Biochemist: A lone tryptophan sits in a loop of this site, near a strand and short helices. The target is a MaoC-like domain-containing protein from Planococcaceae, and the binder is an 86-residue minibinder.

Target: MLAFEYQKTPINHEYKTFFELEEGFVKSYLRSIGLKEDNKKIPSSIFAIYNFWNSTMGNPVPGTIHLKQKMENLLEPQIGDNFEVTITIKDKFRKKERDYLVFETEFHKDGKLYCKETTTYLWGFANGN

Starting binder: SSTNTIELRRKDSIITVIVEKNGKKVTVEVEFPEFDEALAKLPDDFANVRIVAGLEDDVLIIEEVVTDKDGNVKVTKAEGIPLDLN

Structural biologist: Every structure here, and every gain, loss or tie, is a computed estimate rather than a measurement. Initially, the binder's first strand pairs with the target's backbone from L67 to N73, while its fourth to sixth strands face the helices and loops.

Biochemist: What do the binder mutations V52F and L55K do?

Structural biologist: The modelled interface deteriorates sharply. In the fourth strand, F52 reaches beyond target A48 to H66 and Q69, but K55 loses leucine's backbone hydrogen bonds to target S44. The larger ring may displace its own strand.

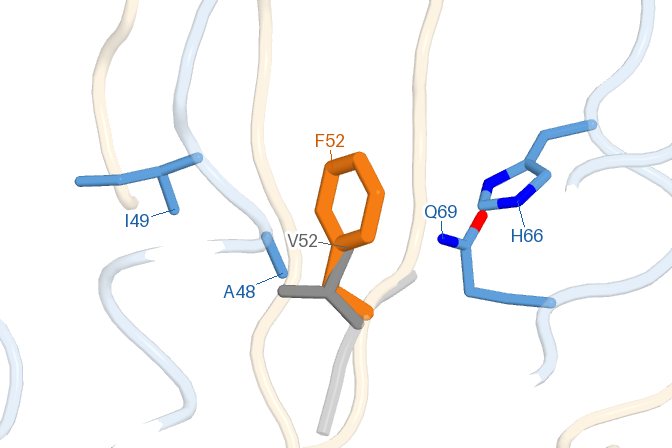
V52F beside target A48, I49, H66 and Q69, with the old side chain gray, the new one orange and target residues blue. Only one of the repeated predictions is pictured each time, with dashes for its possible hydrogen bonds; some don't hold up in repeat predictions, and the text doesn't count them.

Biochemist: And T5V with K74H?

Structural biologist: That design ranks about level with the start. Valine, shaped much like threonine, keeps target K70 and adds E72. Binder position 74 makes no lasting contact either way.

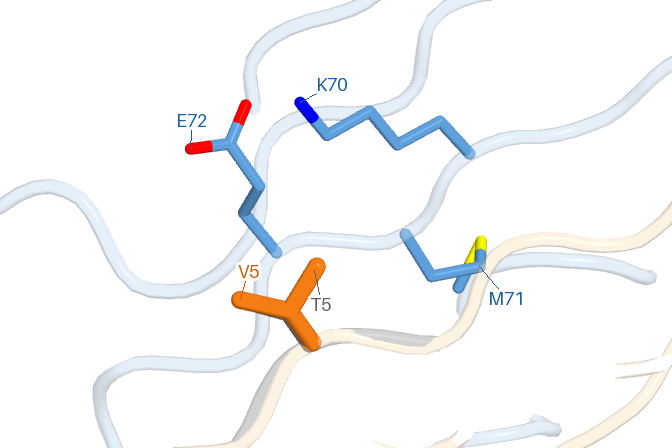
T5V with target K70, M71 and E72.

Biochemist: How about T3L and A53K?

Structural biologist: A much weaker binder is expected. L3 extends its loop's contact from target L74 to N73 through E76, and K53 reaches target Q69. However, hydrogen bonds to target S44 and S45 disappear, perhaps because lysine needs more room than alanine.

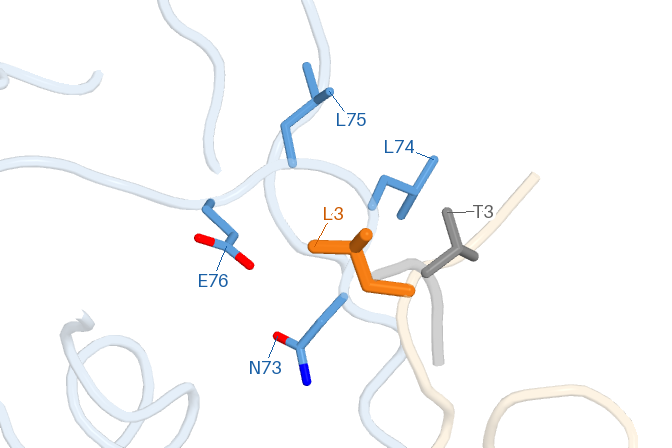
T3L beside target N73 through E76.

Biochemist: What happens with L8G and V65R?

Structural biologist: It ranks lower. G8 preserves the backbone pairing with target Q69, and R65 presses against target I49, but binder E63 loses target Y29 and S45. Glycine may loosen the strand, or arginine may crowd its neighbours.

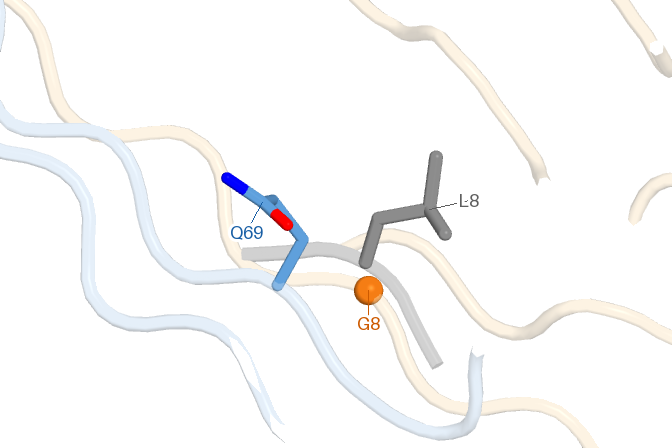
L8G next to target Q69.

Biochemist: E63W together with V75S?

Structural biologist: They are predicted to impair binding. In the fifth strand, tryptophan adds contact with target I49 but forfeits glutamate's hydrogen bonds to Y29 and S45. Small, polar S75 abandons the target helix at Y29, S32 and I33. Either loss could matter.

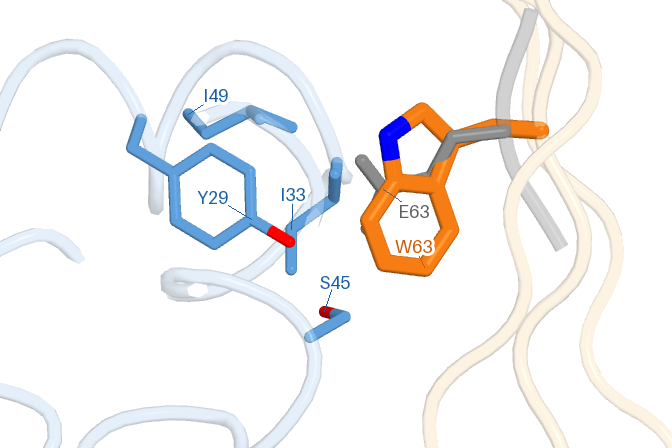
E63W among target Y29, I33, S45 and I49.

Biochemist: What about I6L, F35L and K69R?

Structural biologist: The ranking hardly moves. L6 retains backbone pairing with target M71 and now nestles against it. The two loop replacements have no stable target partners.

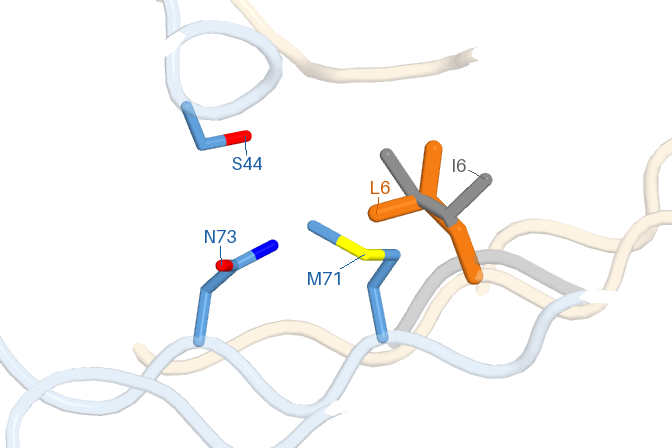
I6L with target S44, M71 and N73.

Biochemist: And T5Y with D70N?

Structural biologist: Predicted binding is essentially unchanged. Like valine, Y5 contacts target K70 and E72, suggesting a tolerant position. Binder residue 70 only grazes target N54, before and after.

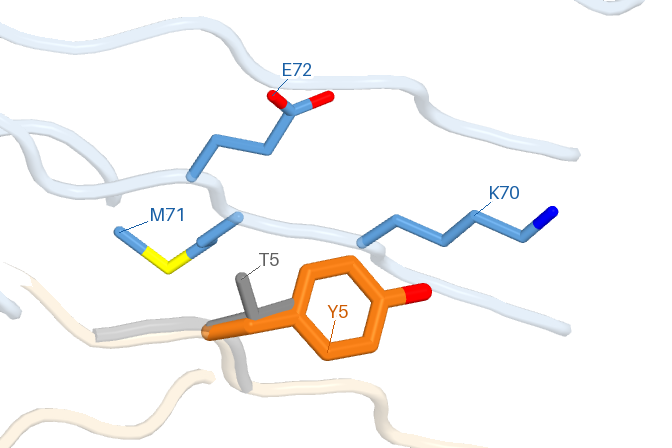
T5Y beside target K70, M71 and E72.

Biochemist: How do S2D and N48E fare?

Structural biologist: They rank much like the start. D2 gives up serine's hydrogen bond to target E76, while E48, previously on the fringe, hydrogen-bonds to target W53 and Y121. The effects may cancel, or both may be small.

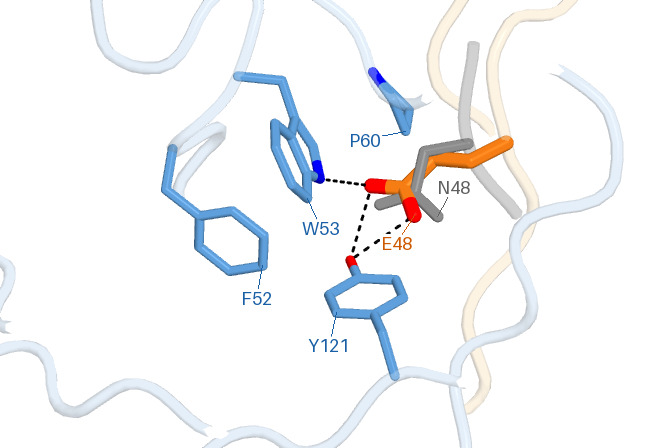
N48E among target F52, W53, P60 and Y121.

Biochemist: Suppose S2D accompanies A47I?

Structural biologist: The modelled interface improves, making this the best design so far. Isoleucine keeps alanine's contacts with target N59 and P60 and reaches the W53 ring, a suitable surface for a hydrophobic side chain. Binder N48 also gains a hydrogen bond to W53. D2 sits near the like charge of target E76, so A47I seems the likelier contributor, though it isn't isolated.

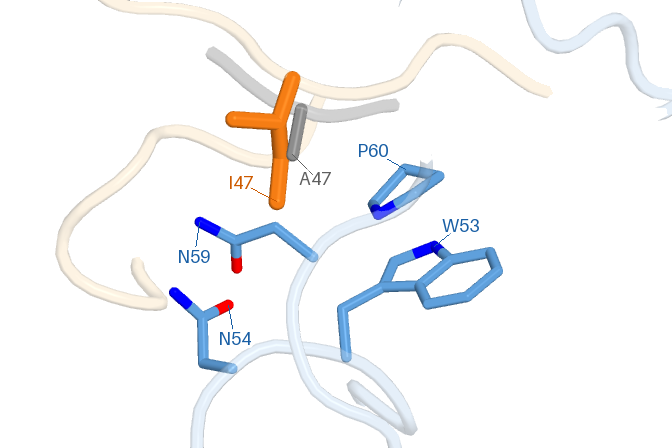
A47I with target W53, N54, N59 and P60.

Biochemist: Building on that, what about I47Q, A53N and D70L?

Structural biologist: The design ranks far lower. Q47 leaves target W53, N59 and P60, and binder N48 loses its hydrogen bonds to W53 and Y121. The other replacements remain peripheral. Polar glutamine may suit this ring-lined patch poorly.

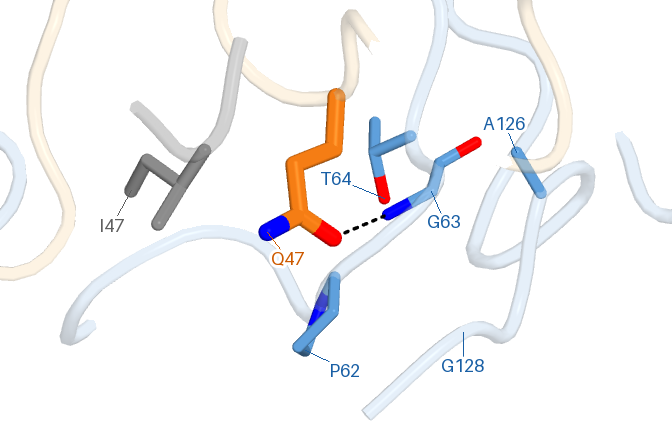
I47Q, with the old binder overlaid on the new pose, near target P62, G63, T64, A126 and G128.

Biochemist: And N4H, I47A and N48L?

Structural biologist: Little change in binding is expected. A47 loses isoleucine's contacts, and L48 touches target Y121 without asparagine's hydrogen bonds. H4 keeps target N73 and adds a hydrogen bond to S44, possibly compensating. So isoleucine 47 isn't indispensable in every setting.

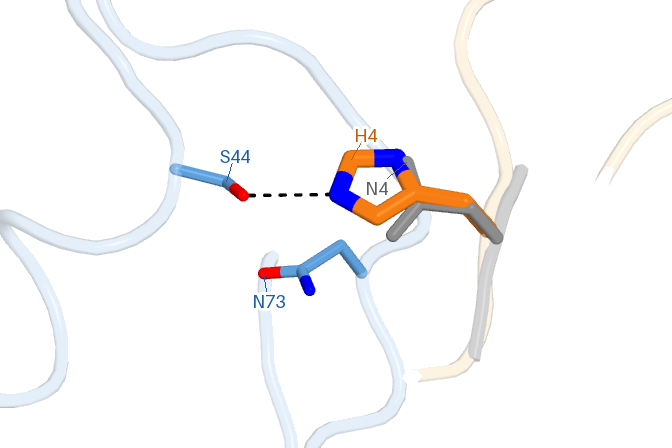
N4H with target S44 and N73.

Biochemist: What comes of E37P, D44E and E56V?

Structural biologist: A stronger binder is expected, and this becomes the best design so far. V56 loses glutamate's hydrogen bond to target N39 but stays against L35 and P43, nonpolar neighbours that plausibly prefer valine. In the binder's loops, P37 skims target I65 and A126, while E44 has no regular partner. Binder D68 gains a backbone hydrogen bond to target N54, although binder L55 loses those to S44. No single mutation can take the credit.

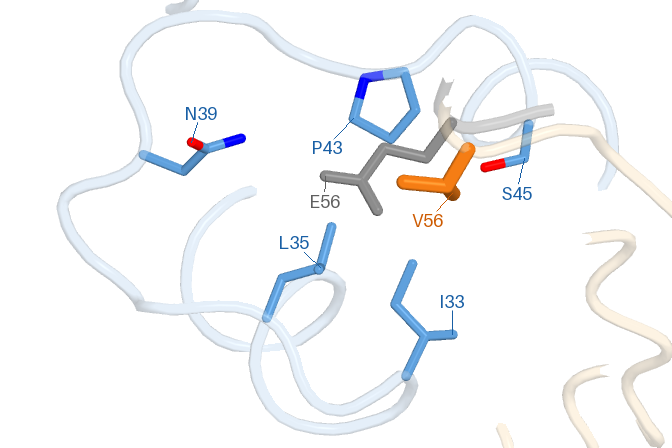
E56V among target I33, L35, N39, P43 and S45.

Biochemist: From there, I6R, I51R and D68A?

Structural biologist: The modelled interface deteriorates badly, and the binder shifts. R6 leaves its pairing with target M71 for contact with F125, and binder N4 loses target N73. R51 and A68 make backbone hydrogen bonds to target H66 and N54. Long, charged arginines may disturb the original strand alignment.

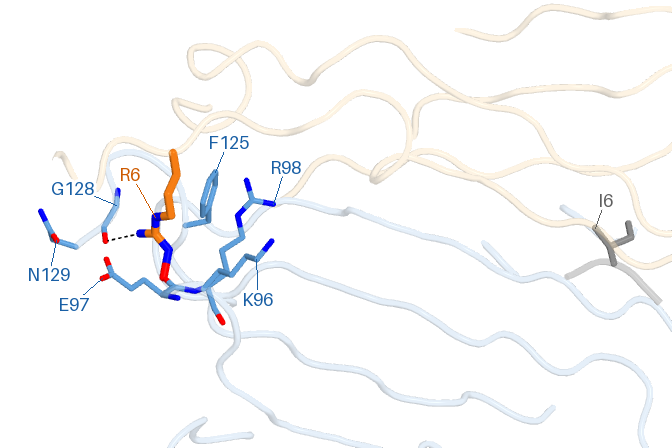
I6R, with the old binder overlaid on the new pose, near target K96, E97, R98 and F125.

Biochemist: How about R9E, R10T and A38I?

Structural biologist: They tie, roughly, with the best design so far. E9 lies against target K68 as arginine did, despite the reversed charge, and T10 maintains backbone pairing with target L67. I38 loses alanine's faint contact with target A126.

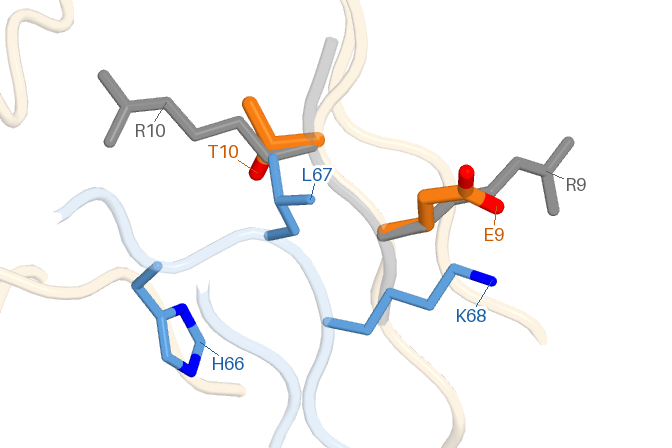
R9E and R10T along target H66, L67 and K68.

Biochemist: And R10T with E63A?

Structural biologist: This pair is predicted to impair binding. T10 keeps target L67 and adds a hydrogen bond to H66's backbone. A63 loses glutamate's hydrogen bond to target Y29 and scarcely reaches I33. Since the preceding design tolerates R10T, suspicion falls on E63A.

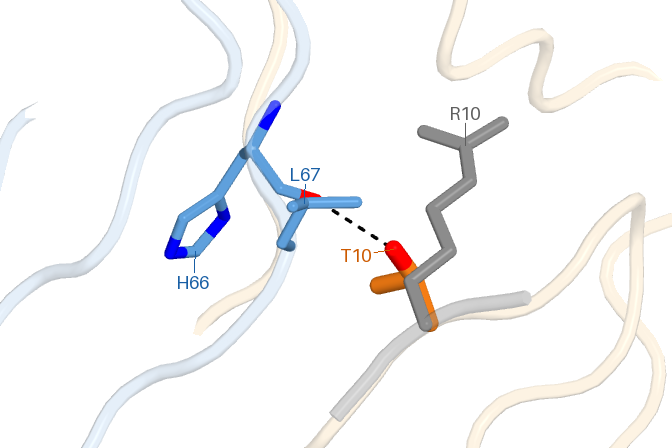
R10T beside target H66 and L67.

Biochemist: What about L55P and A78G?

Structural biologist: The ranking drops steeply, and the binder changes position. P55 loses leucine's light contact with target P43 and S45, G78 leaves target I33, and binder I47 and N48 part from target W53. Proline lacks a backbone hydrogen donor and glycine is flexible, so either could unsettle its strand.

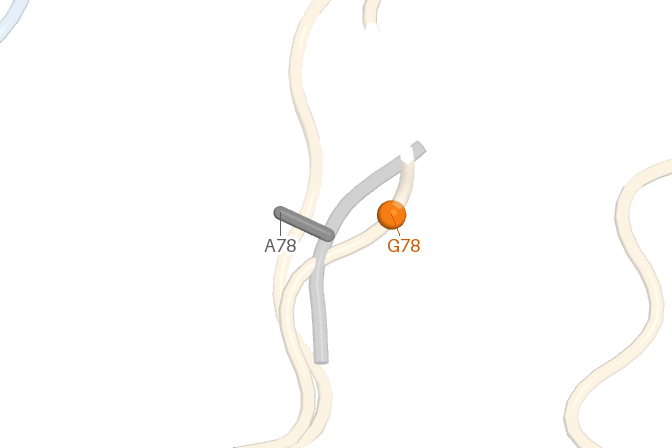
A78G, with the old binder overlaid on the new pose and no target residue close enough to draw.

Biochemist: N4Q, I61V and K69Y?

Structural biologist: A weaker binder is expected. Q4 keeps backbone pairing with target N73 but loses the extra hydrogen bond that asparagine and histidine both make. V61 still touches target I33. Y69 retains its backbone bond to target N54, but binder D68 loses its own. Those lost bonds may explain the decline.

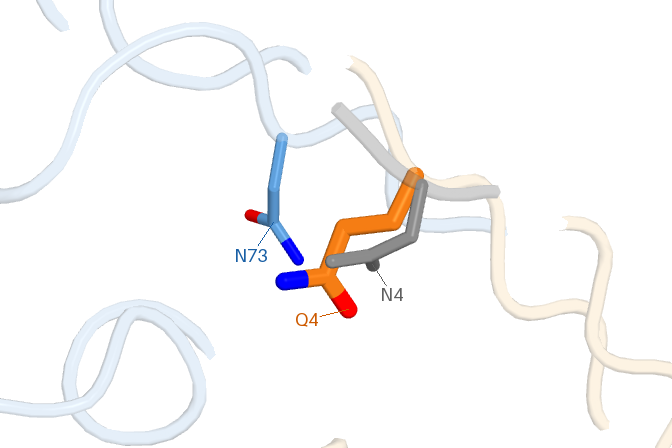
N4Q next to target N73.

Biochemist: What do R9E and R10T do by themselves?

Structural biologist: The modelled interface is about as good as before. Contact with target K68 and pairing with L67 persist, suggesting that neither arginine is essential.

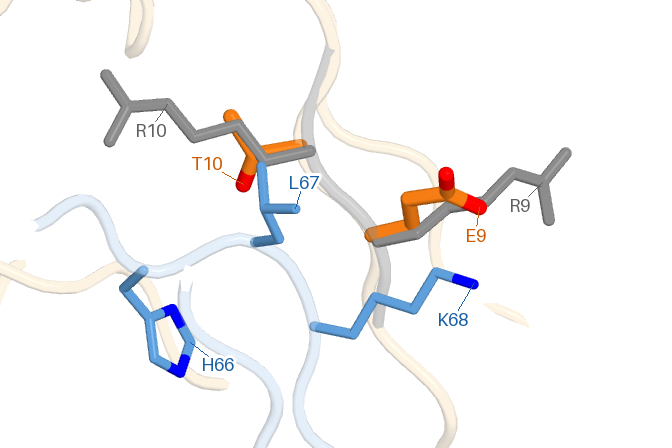
R10T and R9E with target H66, L67 and K68.

Biochemist: Which design is best overall?

Structural biologist: The one carrying S2D, E37P, D44E, A47I and E56V. It ranks higher than the start, and its interface is predicted with confidence.

Final binder: SDTNTIELRRKDSIITVIVEKNGKKVTVEVEFPEFDPALAKLPEDFINVRIVAGLVDDVLIIEEVVTDKDGNVKVTKAEGIPLDLN

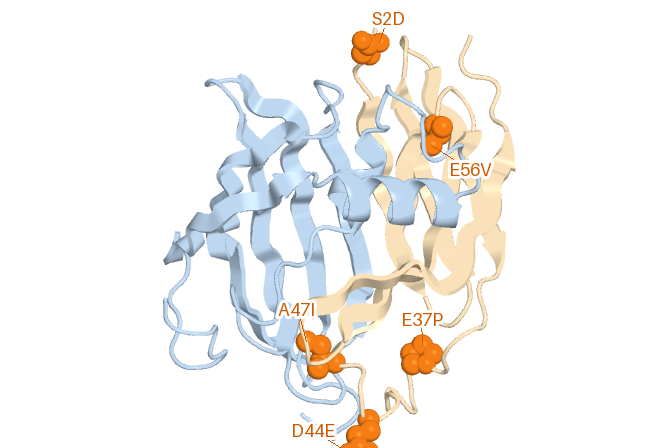
The whole final complex, with the target pale blue, the binder pale orange and side chains differing from the start as orange spheres.

Biochemist: So what does this target want from a binder?

Structural biologist: The predictions favor a strand pairing through binder positions 4, 6, 8 and 10 with target N73, M71, Q69 and L67. Position 4 appears to suit a side chain that hydrogen-bonds to N73, and position 6 an aliphatic one, while 5, 9 and 10 tolerate variety.

They also favor hydrophobic isoleucine at binder position 47 against target W53 and P60, a hydrogen-bonding neighbour at 48 for W53 and Y121, and valine at 56 against L35 and P43. At the target's Y29 and I33 helix, they support keeping binder E63 for its hydrogen bond, with nonpolar V75 and A78 nearby.

Designs rank lower with glycine or proline introduced into the strands, arginine at binder positions 6, 51 or 65, glutamine at 4 or 47, or larger residues at 52 and 53. Those mutations all come in combinations, so each warning is an inference.